# Reading a minibinder interface on a GAF domain

The target, a GAF domain-containing protein: MPESIKITENSGKENKYVELIPQIKTLIEHENNLYANLANISAALKEVFNFWWVGFYLVDNRNDQELVLGPFQGPIACTRIKYGKGVCGSSWKERQTIVVPDVDKFPGHIACSSLSKSEIVVPILVEDKVIGVLDVDSEYLEHFDDLDKIYLENICSLISSKL

The starting design, a 73-residue minibinder: DDDDEHEPTEEEAEEIRAIVREDPSLVDAQIAILDPRARSREGLRAIARDLERRRGGGAVARLLRVVRRLLRR

Folding the sequences together gives this model.
């Protein structure tokens, strides 16, 4: 029987994260395959928040200058992103979360879809190395704020702790 | 049982959330306090010991006071 994420009805964004994170911990606890866990985390975030696009890019083991599309939920996306290019490449280079209120104002933004208006990208760090990024896109301007940063960083740290 | 006596009130839950917004390194402690399946007297004591070891600002001290309050009931 498939499991589902249980969130209190009509709760605000912060409470959704607070309730979601322990359920993500349980979901990935006994699975060590990275791709399986990233797929389930993408699905959980999509189910709870209905983000227009949510997924992962991973540093290519054979080409350490590119991110490669990993598990995701949402429309078709760019397959590869170069180090330092776009929001994802910049988050990788700077080793920091980047919150973009308006993608049209981000220098060097890579427009994989013209419908994306705002974005947050969170690096996944293992021993101070970025192994990938969590990327979340919205069709709305200013969709992401410091609450998203706080809790998405925590979710990425759950991934890091498994590696 | 003793663990049910340590459940935060809604006011305490909001206080904890406000503290974590000031210092996001405390998210894991927040979850351990607020999740009824994870909450236990021993868990709260472990959180208190961790907070005591941290060289932190006011947010760490405020969360420690909340945890100690929960432990005293």

The site is a mostly helical surface of the target. One stretch supplies E14, N15, V18, E19, I21, P22 and K25, another supplies D146, L147, I150, Y151 and N154, and K6 and T8 lie in a loop nearby.

All structures and binding changes here are a model's predictions, and none is an experimental observation. Each mutant is made from the running best and compared with it. Mutations always refer to the binder.

## Helices 1 and 2 and the adjoining loop

The starting design has no reliable placement on the target, so V27 in its helix 2 has no known partner. What does V27L do?

Result: The mutant scores below the start and is dropped. It also lacks a reliable placement, so there are no contacts to explain the difference.

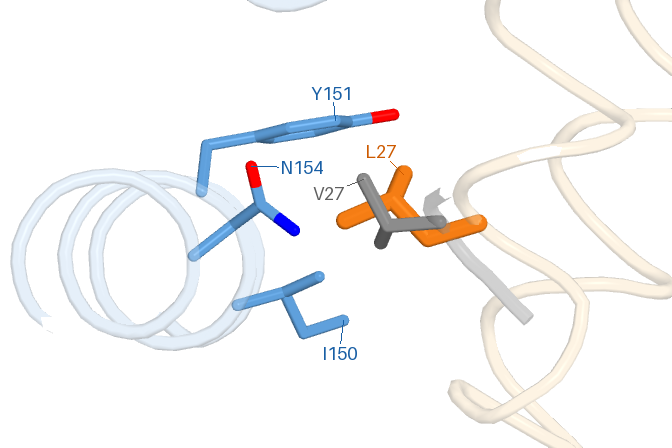
V27L near the target's I150, Y151 and N154, with the old side chain in gray, the new one in orange and target residues in blue. In every panel, a dashed line is a polar contact in that particular model; the text goes by what most predictions agree on, which may be fewer bonds.

With no contacts yet to go on, what follows from V27M+D35N+P36V, which alters the same helix position and two loop residues?

Result: The combination is predicted to improve binding and becomes the running best. The binder now settles on the target. Its M27 lies against the target's I150 and N154, while its N35 rests on V18 and E19 and hydrogen-bonds to the backbone of V18. Its V36 only grazes the target's N15. Methionine's flexibility may help, as may removing a negative charge near the target's E19, but no single mutation can take the credit.

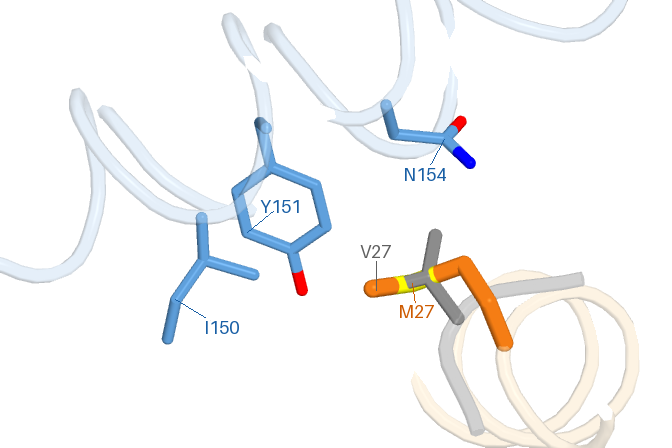
V27M with the target's I150, Y151 and N154.

The binder's R17, in helix 1, lies against the target's E14 and L147 and forms a salt bridge with E14. How does R17T fare?

Result: By the model, this mutant is far less likely to bind, and R17 stays. The binder no longer finds a convincing position. Threonine is short, uncharged and less suited to a helix, so it probably replaces neither arginine's charged tip nor the long stem that provides packing.

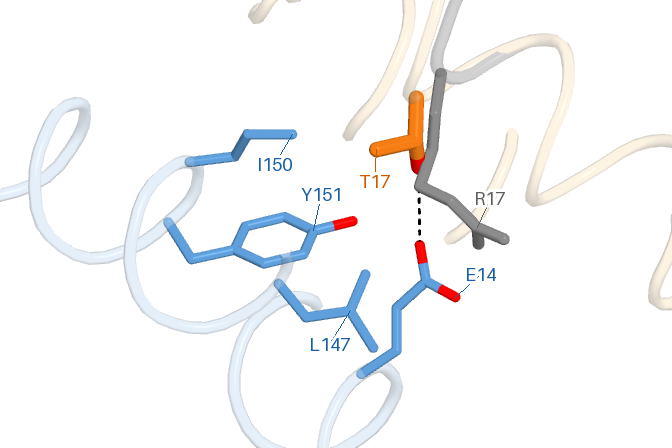
R17T with the target's E14, L147, I150 and Y151.

In the loop, the binder's N35 touches the target's V18 and E19 and hydrogen-bonds to the V18 backbone. What is the effect of N35T?

Result: The mutation is predicted to be very harmful and is discarded. Again the model cannot place the binder reliably. Threonine is also polar, but it branches next to the backbone and may not allow the loop shape that asparagine does.

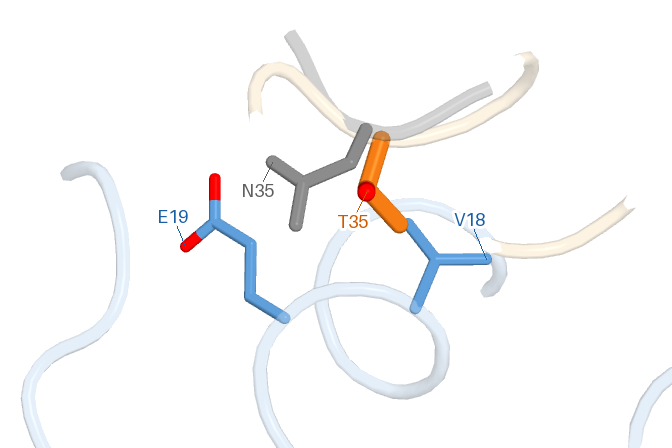
N35T, laid onto the earlier design's pose, with the target's V18 and E19.

The binder's M27 meets the target's I150 and N154, its I31 covers V18, I21 and P22, and its R37 rests on T8 and E19. What happens with M27N+I31V+R37Y?

Result: The mutant is far inferior by the score and is rejected, with no well-defined complex remaining. Together the mutations shrink two nonpolar side chains and remove a positive charge beside a target glutamate. Any of these could matter, and their effects cannot be separated here.

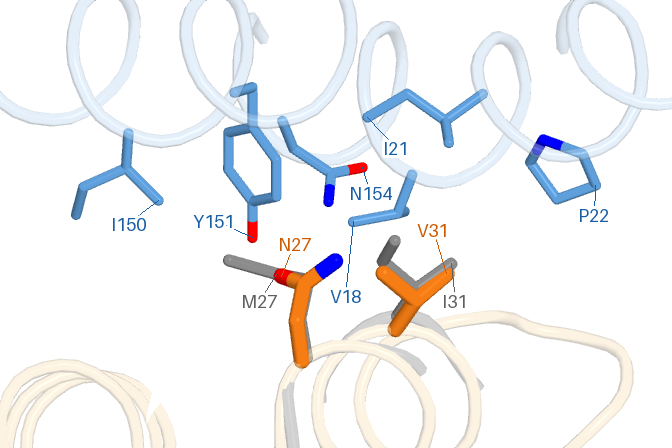
I31V and M27N, laid onto the earlier design's pose, with the target's V18, I21, P22, I150, Y151 and N154.

The binder's L34, in helix 2, sits against the target's E14 and V18. How does the model judge L34V?

Result: Predicted binding is greatly impaired, so L34 stays. The binder's placement becomes uncertain. Valine has less reach and is less favorable in a helix, which this particular design may be unable to absorb.

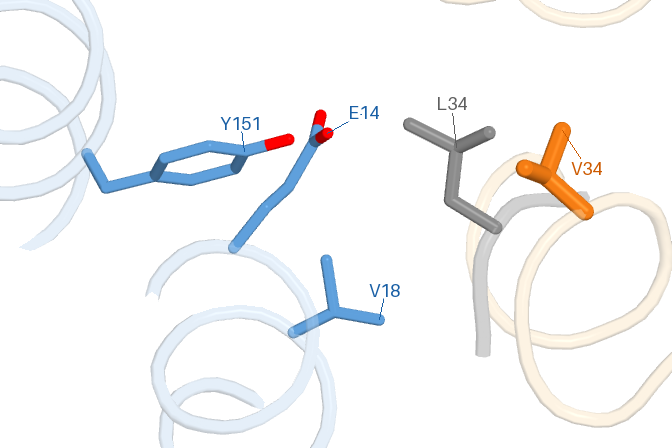
L34V with the target's E14, V18 and Y151.

## Around the target's Y151 and E14

Q30, in the binder's helix 2, makes a hydrogen bond to the target's Y151. What comes of Q30L?

Result: This mutant scores above the running best and replaces it. L30 now lies against the target's Y151, and the binder's V20 gains contact with I150. The binder's L34 leaves the target's E14, and N35 gives up its backbone hydrogen bond, which suggests that bond is dispensable. Nonpolar packing on the tyrosine seems more valuable than hydrogen bonding, perhaps because polar groups pay a price for leaving water.

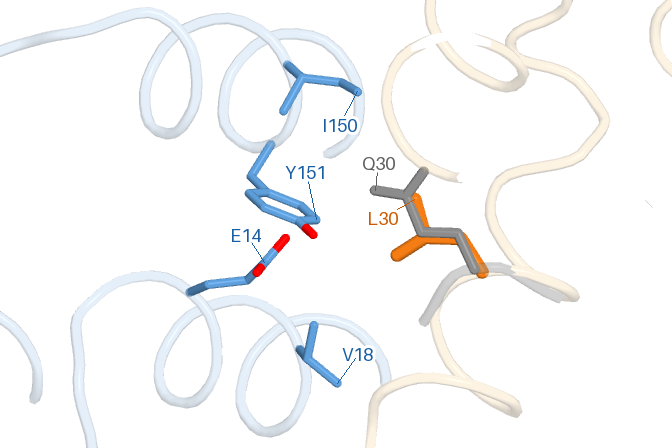
Q30L with the target's E14, V18, I150 and Y151.

A13, in the binder's helix 1, has no lasting contact with the target. What does A13R change?

Result: The model rates the mutant more likely to bind, and it becomes the running best. R13 forms a salt bridge with the target's E14 and a hydrogen bond to N15, while the binder's L34 returns to E14. Arginine probably helps by reaching an acidic partner that alanine cannot.

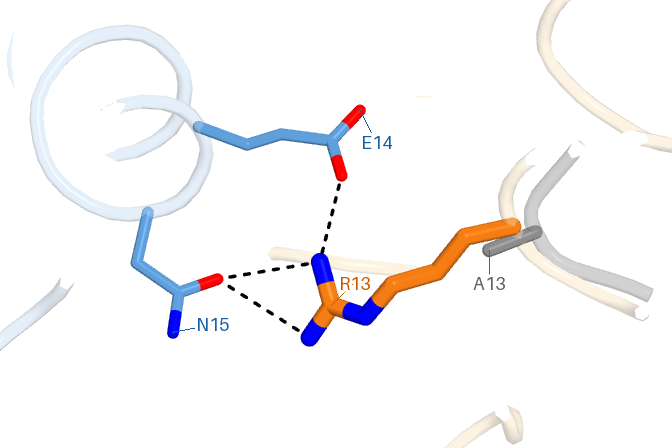
A13R with the target's E14 and N15.

The binder's L30 rests on the target's Y151. How does L30K compare?

Result: It scores far below the running best, and leucine is kept. K30 makes a salt bridge with the target's E14 and a hydrogen bond to Y151, and the binder's N35 and R37 pick up contacts with the target's E19 and K6, respectively. However, the binder's R17 comes away from L147 and its M27 from N154. As with glutamine, polar bonds appear a poor substitute for nonpolar packing here, and a partly buried charge may add to the cost.

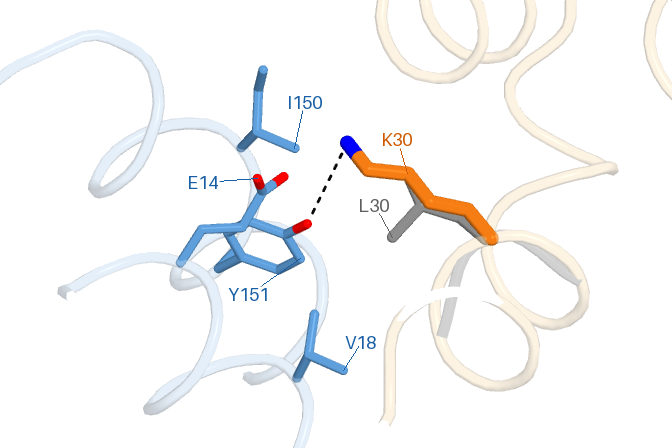
L30K with the target's E14, V18, I150 and Y151.

## Helix 4 and the N-terminal loop

V60, in the binder's helix 4, makes no sustained contact with the target. Does V60A matter?

Result: The mutation is predicted to be harmless but brings no real gain, so it is not carried forward. A60 is also out of contact, which probably explains the indifference.

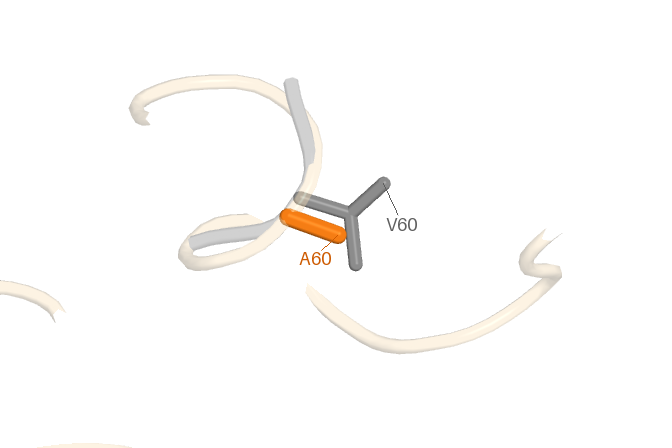
V60A, with no target residue close enough to be drawn.

H6, in a loop near the binder's N-terminus, likewise has no regular partner on the target. What about H6Y?

Result: The mutant is superior by the score and becomes the running best. Y6 makes no lasting contact either, and the binder's L34 loses touch with the target's E14. The contacts do not explain the gain.

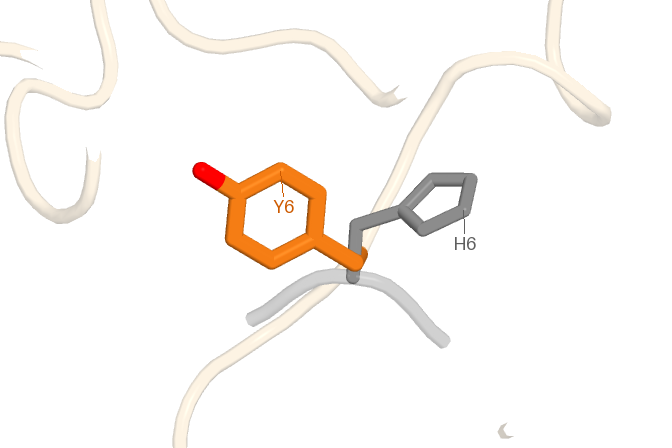
H6Y, with no target residue close enough to be drawn.

## Across the helical face and into the loop

The binder's I31 lies on the target's I21 and P22. What is the outcome of I31A?

Result: The model finds this mutant much less likely to bind, and I31 is retained. A31 only brushes the target's V18, and the rest of the interface shifts. The binder's M27 loses the target's I150, while its R21 trades a salt bridge with D146 for contact with I150. Small gains, including a backbone hydrogen bond from the binder's V36 to the target's N15, do not compensate. Alanine probably leaves a gap over a nonpolar patch that isoleucine fills.

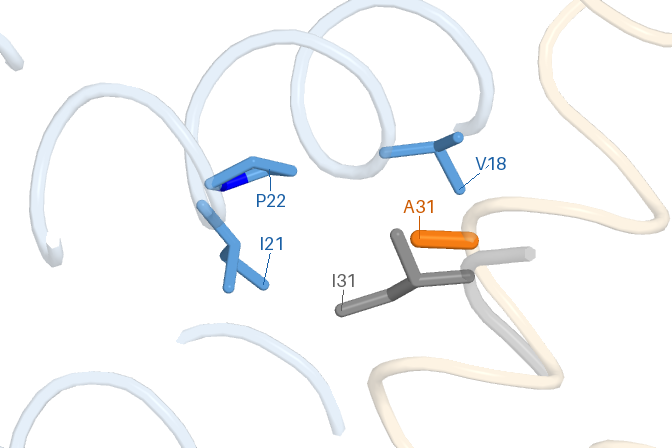
I31A with the target's V18, I21 and P22.

R21, in the binder's helix 1, forms a salt bridge with the target's D146. What does reversing its charge with R21E do?

Result: The reversal is predicted to impair binding and is not adopted. E21 lies against the target's I150, and the salt bridge is gone. The binder's E10 no longer sits close to the like-charged E14 of the target, but that relief is not enough. A negative side chain near the target's D146 is the likely problem.

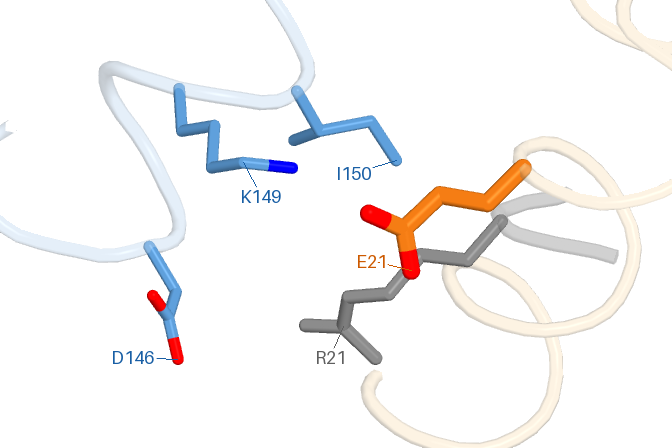
R21E with the target's D146, K149 and I150.

The binder's L34 now touches only the target's V18. How does L34V fare in this background?

Result: This time the mutant scores about level with the running best, which keeps L34. V34 contacts the target's E14 and V18, while the binder's R21 loses its salt bridge. The same mutation was predicted to be very harmful before Q30L, A13R and H6Y were added, so a better-supported interface may depend less on this leucine.

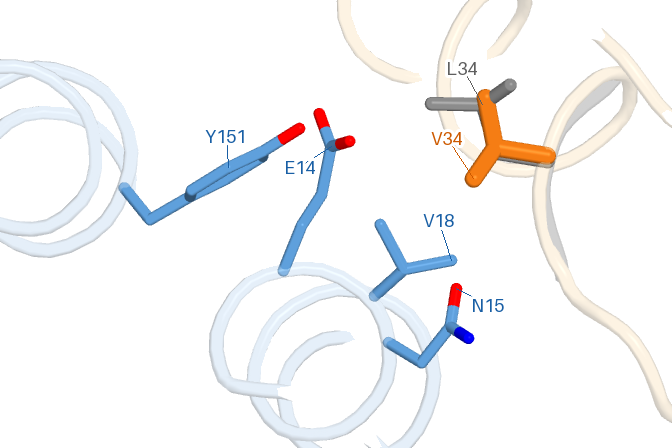
L34V with the target's E14, N15, V18 and Y151.

D28, in the binder's helix 2, forms a salt bridge with the target's K25. What follows from D28R?

Result: The mutant is far inferior by the score, so D28 remains. R28 puts a positive charge beside the target's K25, and the binder's N35 leaves V18. The binder gains hydrogen bonds from R13 to the target's N15 and from R37 to the K6 backbone, along with L34 contact on E14. Replacing attraction with repulsion probably outweighs these additions.

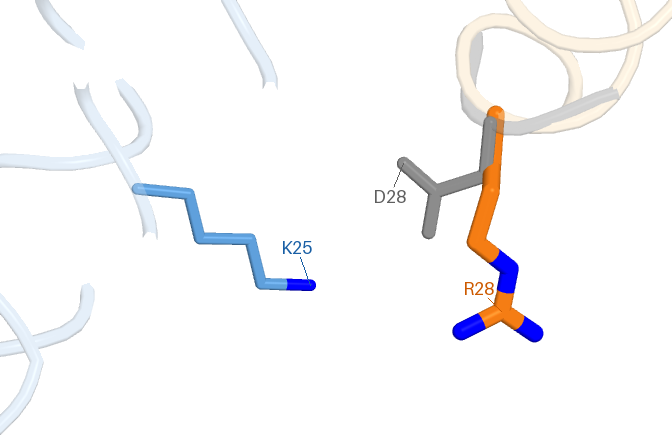
D28R with the target's K25.

V36, in the binder's loop, rests against the target's N15. How does V36Y turn out?

Result: Predicted binding is essentially unchanged, and the running best keeps V36. Y36 finds no consistent partner, suggesting that the N15 contact contributes little. The binder's R21 again loses its salt bridge without an evident penalty, so the harm from R21E may owe more to the added negative charge than to the missing bridge.

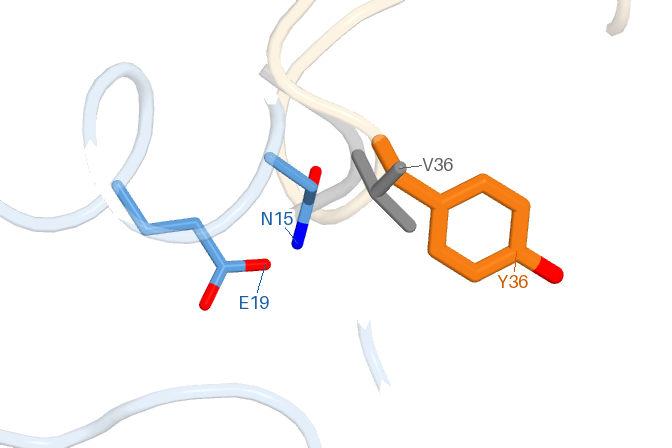
V36Y with the target's N15 and E19.

## The assembled interface

The best design overall carries H6Y+A13R+V27M+Q30L+D35N+P36V. It scores far above the start, and the model is confident of its interface.

Its sequence: DDDDEYEPTEEEREEIRAIVREDPSLMDALIAILNVRARSREGLRAIARDLERRRGGGAVARLLRVVRRLLRR

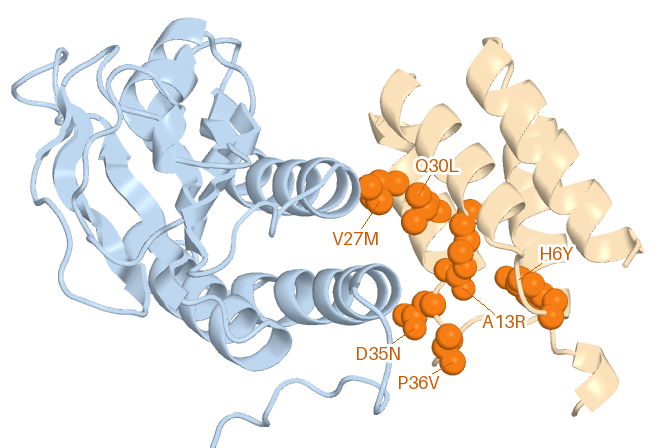
The whole final complex, with the target in pale blue, the binder in pale orange and side chains that differ from the start as orange spheres.

## What this target wants from a binder

The predictions favor a nonpolar center, supplied mainly by the binder's helix 2. L30 covers the target's Y151, I31 covers I21 and P22, and L34 covers V18, with valine tolerated at 34 only in the later background. The binder's M27 spans the target's I150, Y151 and N154, although its individual contribution is never isolated.

Around that center, the predictions favor complementary charges: binder arginines at 13 and 17 for the target's E14, an arginine at 21 near D146, and an aspartate at 28 for K25. In the binder's loop, asparagine is preferred to threonine at 35, against the target's V18 and E19, while position 36 appears more forgiving. Tyrosine at binder position 6 is favored for reasons the contacts do not reveal.

By the model, the things to avoid in the binder are a short, uncharged residue at 17, a very small one at 31, a polar or charged one at 30, and like charges facing the target's K25 or D146. Extra hydrogen bonds and salt bridges are not expected to make up for disturbing the nonpolar center.